An antibody Fv against a Gemmatimonadota acylphosphatase

The starting design is an antibody Fv that sits across a helix and the neighbouring loop of acylphosphatase from a Gemmatimonadota bacterium. Nothing here comes from a binding measurement; every structure and effect is a prediction.

Target sequence: MSQGASAPETRRAFRVVGRVQGVGFRWWAFRHARELGLHGTVRNARDGSVELQVAGPPEAVERFRALMAAGPPGANVRGVEDLGAPDRPLPPTFEIVG

Starting design: VH: EVQLVQSGAEVKKPGESLNISCKASGYTFTDALIAWVRQLPGKGLEWMGIIDPALGLTRYSPSFQGQVTISADKSISTAYLQWRSLKASDSAVYYCARQLEHVEYLDLWGRGTLVTVSS VL: QSVLTQPPSVSGAPGQRVTISCAGSSSDDDDISVAYWYQQLPGTAPKLLIYGNDKRPSGVPDRFSGSKSGTSASLAITGLQAEDEADYYCQSDPVSTSPLIVFGTGTKVTVL

H: and L: mark the antibody's heavy and light chains, each numbered sequentially, and residues without a prefix belong to the target. The helix presents W27, which is surrounded by H:L33, H:I50, H:D52, H:R59 and L:L100. Its arginines meet acids: R31 pairs with H:D52 and H:E101, and R26 with H:E104 and L:D93. In the preceding loop, the backbone of G22 hydrogen-bonds to L:Y36 and that of G24 to H:E104. Each step mutates the best design so far, which I call the reference.

Step 1. There is reason to expect that L:D93E, L:S96A and L:L100E together weaken binding. In CDR-L3, the longer acid at L:93 keeps the R26 salt bridge, and L:96 stays peripheral. L:L100 lay against W27 and I96, whereas the glutamate finds no lasting partner. Putting a charge beside that nonpolar patch is a likely cost, and the start remains the reference.

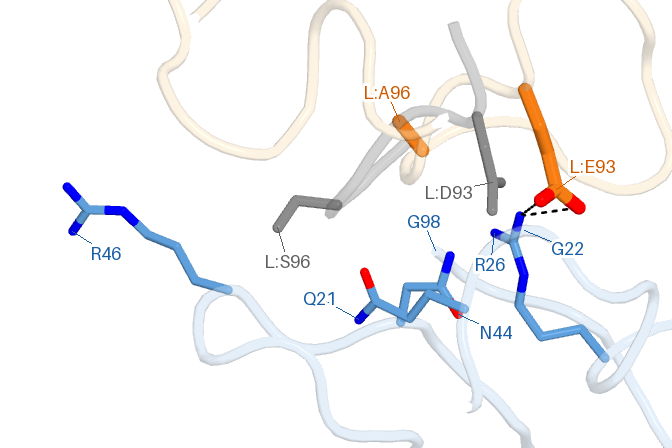
L:D93E and L:S96A near R26, N44 and G98, with old side chains in gray, new ones in orange and target residues in blue. Each close-up shows one of several predicted models, with close polar atoms joined by dashes; the text follows the consensus of the predictions, so the two can differ.

Step 2. H:I50F appears, in the models, to improve binding. Both side chains touch W27, and I infer that the phenyl ring makes the better nonpolar fit to the indole in this setting. L:L100 gives up its W27 contact, while L:V34 reaches Q21. This becomes the reference.

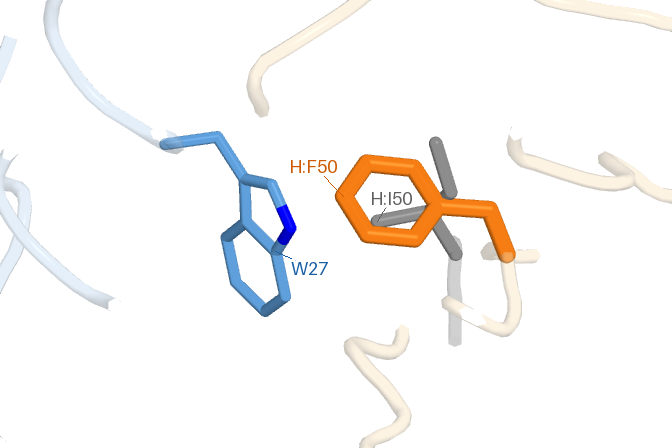
H:I50F beside W27.

Step 3. Versus the reference, the variant with H:T58D, H:E101P and L:T97I is predicted to be the weaker binder. H:58 and L:97 are marginal before and after. The clearest change is in CDR-H3, where proline removes the salt bridge to R31 and may constrain the loop. Light-chain contacts with R46 and Q21 also go, although L:Y36 recovers a hydrogen bond to G22. The mutations are dropped.

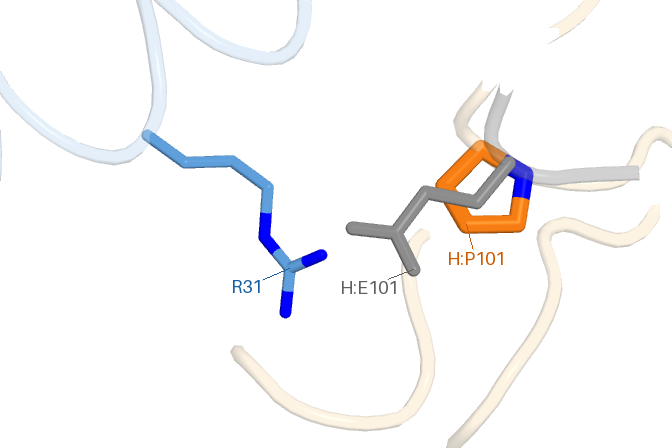
H:E101P with R31.

Step 4. My guess from the modelling is that H:F50D with L:V95S greatly weakens binding. The variant cannot be placed reliably, so its contacts are unknown. L:V95 only skimmed the target, which makes me suspect the carboxylate at H:50, costly to bury against W27. The reference stands.

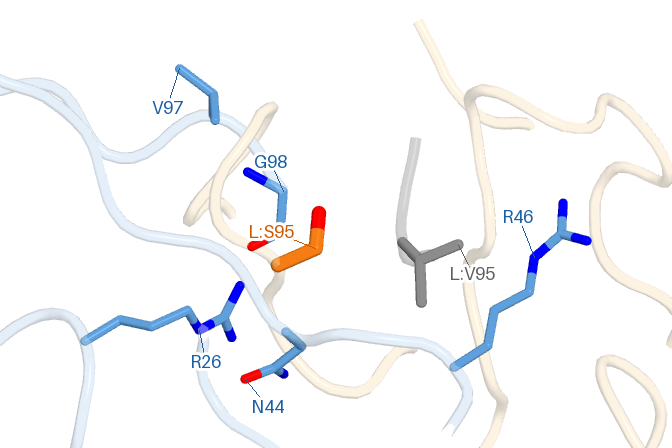
L:V95S near N44, R46 and V97, with the variant laid onto the earlier design's pose.

Step 5. With H:L57Y, L:D29L and L:D93E, predicted binding deteriorates sharply, again without a trustworthy pose. In the reference, H:L57 rests on W27 and R34, L:D29 grazes R46, and L:D93 both pairs with R26 and hydrogen-bonds to N44. Extra bulk at H:57 or extra length at L:93 could upset these fits, but I cannot separate the effects. None is kept.

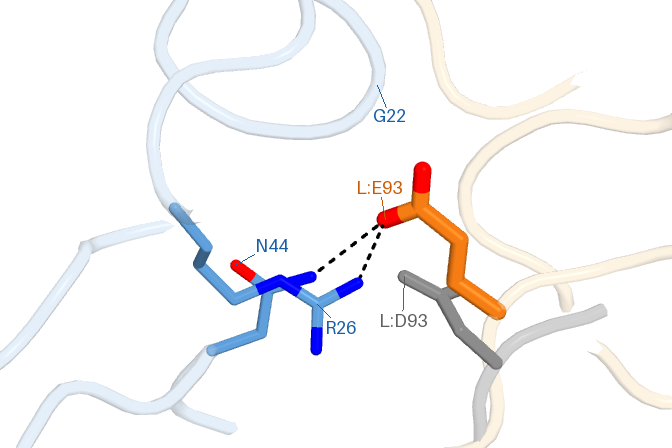
L:D93E with G22, R26 and N44.

Step 6. There is reason to expect much weaker binding from H:R59T, L:Y36F and L:T97S. Threonine still touches W27 but lacks the arginine's reach, losing both the packing and the backbone hydrogen bond at I96. The two light-chain positions remain marginal, yet the L:D31 salt bridge to R46 and the L:V34 contact with Q21 disappear. These combined losses may explain the drop, and the variant is set aside.

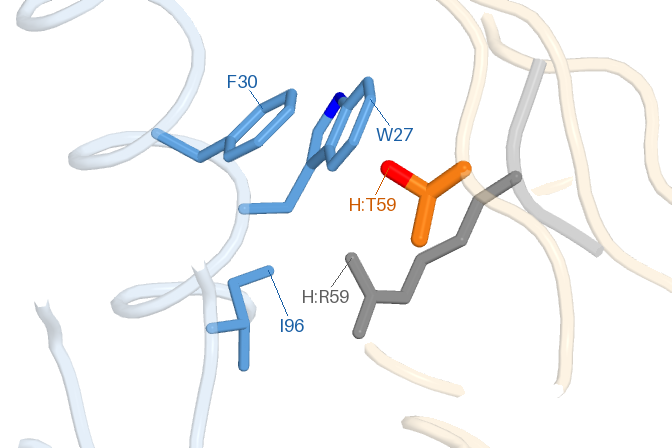
H:R59T with W27, F30 and I96.

Step 7. H:V103T, L:S96G and L:P99E appear to improve computed binding. None makes a substantial contact, though the new glutamate approaches R26. Elsewhere, L:V34 shifts from Q21 to G22, L:Y36 bonds to the G22 backbone and L:V95 meets R46, while H:E104 loses its R26 salt bridge. Adding a glycine and removing a proline may let CDR-L3 settle more comfortably. All three carry forward.

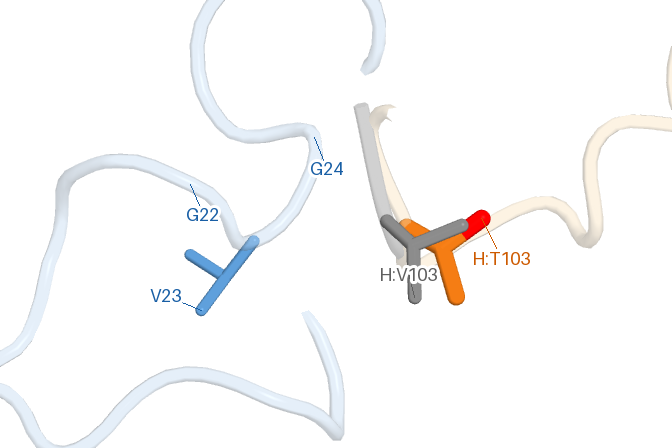
H:V103T beside G22, V23 and G24.

Step 8. Versus the reference, the H:F50Y, H:E104L, L:D93Q variant is probably a far weaker binder, and the prediction yields no dependable pose. Leucine cannot reproduce the H:E104 hydrogen bond to the G24 backbone, glutamine cannot form a salt bridge with R26, and tyrosine brings a hydroxyl to the W27 contact. Any of these could matter, and all are discarded.

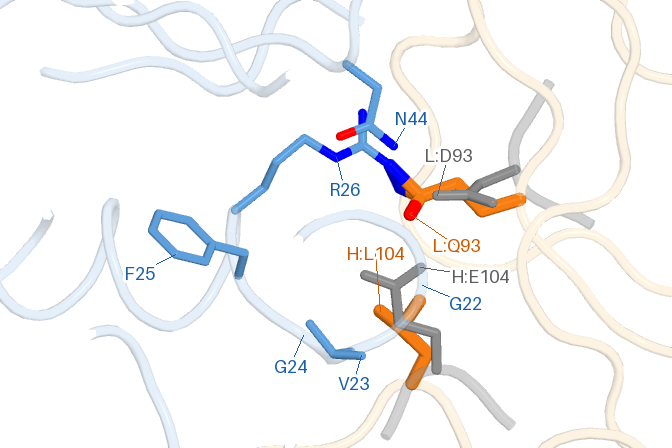
H:E104L and L:D93Q with G22, G24, R26 and N44.

Step 9. My guess from the models is that H:L33I with H:F50L weakens binding. Both positions still contact W27. CDR-L3 loses a contact with V97 but gains others at G22, R26 and N44, so the contacts do not explain the result. The reference is unchanged.

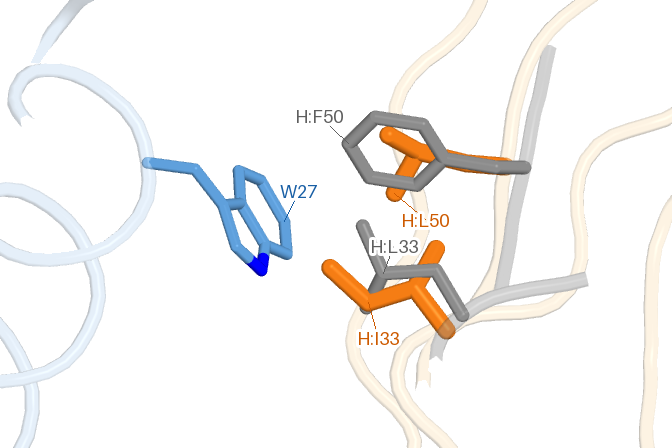
H:L33I and H:F50L around W27.

Step 10. With H:F50D and H:T58L, predicted binding falls steeply and no credible placement emerges. H:T58 only brushed W27, whereas H:F50 packed against it. Aspartate at H:50 has now accompanied this result with different partners, which strengthens the case against charge there. Neither mutation is kept.

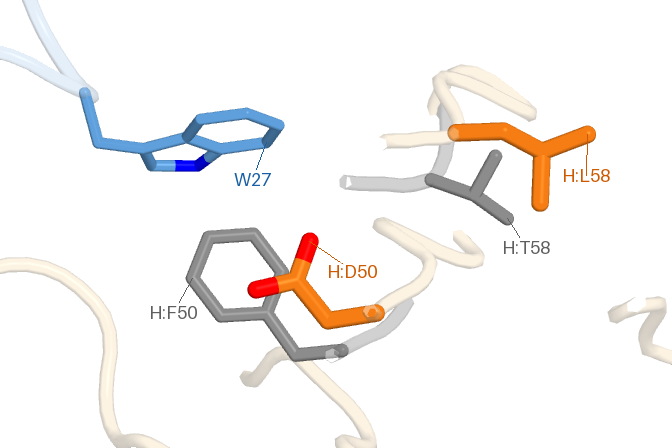
H:F50D and H:T58L near W27.

Step 11. There is reason to expect that H:L57F with L:G96P makes binding much weaker. The phenylalanine adds F30 to the leucine's contacts with W27 and R34, and the proline meets R46, but the L:D29 salt bridge to R46 is lost. The ring may crowd the helix, or proline may strain CDR-L3. Added contact is no guarantee of a better fit, and the reference stays.

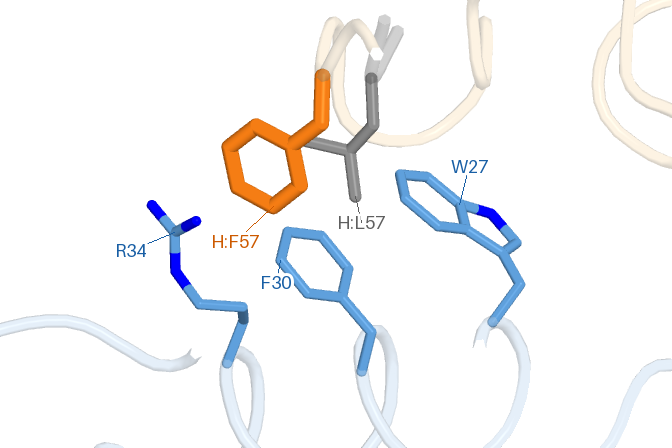
H:L57F with W27, F30 and R34.

Step 12. H:L57I alone appears to impair predicted binding. Isoleucine touches the same W27 and R34. The light chain gains contacts at G22 and N44 and loses the L:D29 salt bridge. As the aromatic replacements also came in poorer variants, I infer that leucine's particular shape suits this spot, and it is retained.

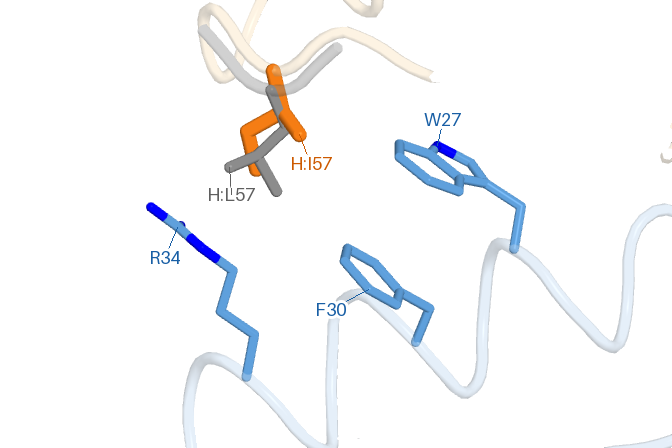
H:L57I with W27, F30 and R34.

Step 13. Versus the reference, the H:E104D, L:Y36F variant is predicted to be the stronger binder. The glutamate bonded only to the G24 backbone, whereas the shorter aspartate engages that of G22, V23 and G24. A glycine-rich turn leading into a helix typically exposes amide groups that suit a carboxylate. L:F36 trades a hydrogen bond for packing on G22, and CDR-L3 gains contacts at G22 and N44, though the L:D29 salt bridge goes. The pair shares the credit and enters the reference.

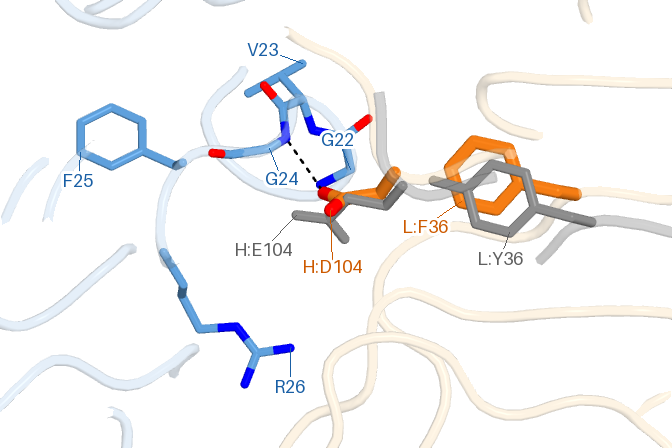
H:E104D and L:Y36F along the target's G22 to R26 segment.

Step 14. My guess from the modelling is that H:F50V, H:H102G and L:S33I strengthen binding. Valine still meets W27, so that position need not be aromatic. Glycine gives up the histidine's packing on W28, P72 and P73, and L:I33 keeps contact with Q21 without the serine's hydrogen bond. H:R59 shifts from I96 to F30, and H:D52 loses its polar bonds to W27 and R31. The contacts offer no clear reason for the gain, but this is the new reference.

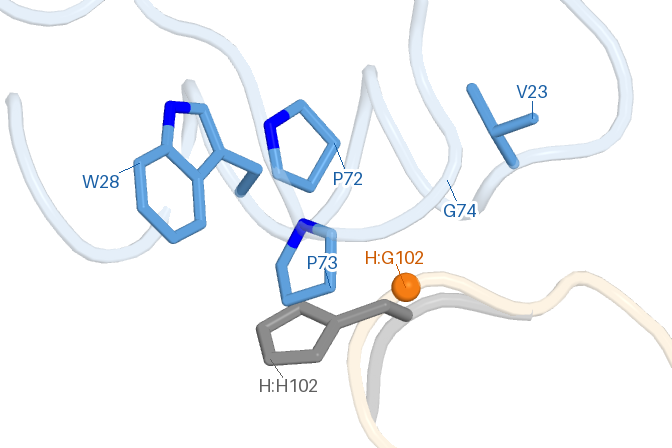
H:H102G near V23, W28, P72 and P73.

Step 15. With L:V95A, L:T97L and L:S98Y, predicted binding deteriorates greatly. Alanine still touches N44, A45 and R46, and tyrosine reaches V97. However, the backbone hydrogen bonds from L:97 to R26 and from L:P94 to N44 vanish. A new L:D93 backbone bond to N44 and the return of H:R59 to I96 do not compensate. The bulkier residues may reshape CDR-L3, and the mutations are dropped.

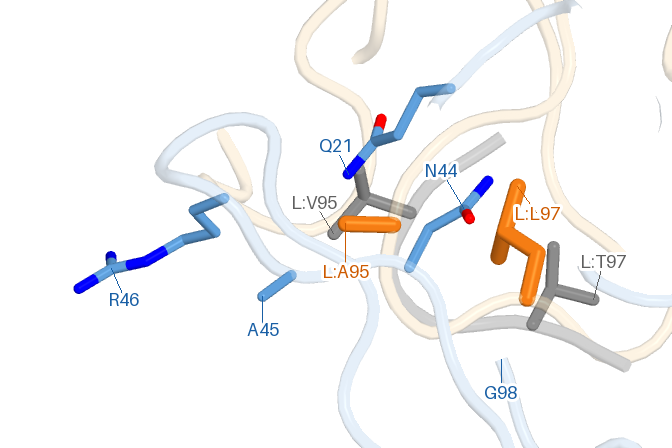
L:V95A and L:T97L near N44, A45, R46 and G98.

Step 16. There is reason to expect that H:G102H with L:V95T leaves binding about the same. Histidine regains P73, while threonine keeps N44 and R46 but loses A45. Either both positions tolerate these changes or the effects cancel. The reference is kept.

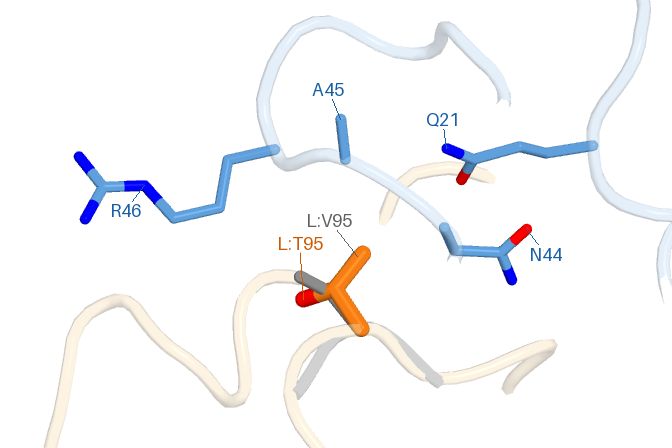
L:V95T with N44, A45 and R46.

The best design is the one from step 14, with a confidently modelled interface and predicted binding far better than the start's. It carries H:I50V, H:H102G, H:V103T, H:E104D, L:S33I, L:Y36F, L:S96G and L:P99E.

Final design: VH: EVQLVQSGAEVKKPGESLNISCKASGYTFTDALIAWVRQLPGKGLEWMGVIDPALGLTRYSPSFQGQVTISADKSISTAYLQWRSLKASDSAVYYCARQLEGTDYLDLWGRGTLVTVSS VL: QSVLTQPPSVSGAPGQRVTISCAGSSSDDDDIIVAFWYQQLPGTAPKLLIYGNDKRPSGVPDRFSGSKSGTSASLAITGLQAEDEADYYCQSDPVGTSELIVFGTGTKVTVL

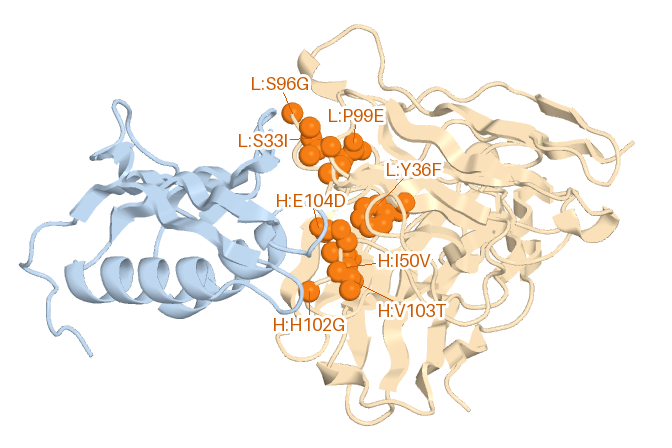
The final complex, with the target in pale blue, the binder in pale orange and side chains that differ from the start as orange spheres.

The predictions favor a nonpolar cradle for W27, with leucine at H:33, H:57 and L:100, valine or phenylalanine at H:50, and the long arginine at H:59 alongside. They favor a short acid at H:104 for the G22 to G24 backbone, with L:F36 against G22. The target's arginines call for acids: L:D93 for R26, H:E101 for R31, and L:D28 and L:D31 for R46. CDR-L3 does best when its backbone can bond to R26 and N44, while H:102 seems permissive. Avoid isoleucine at H:57 and, on evidence from combined mutations only, charge at H:50 or L:100, aromatics at H:57, loss of the acids facing the helix and loop, and added bulk at L:97 and L:98.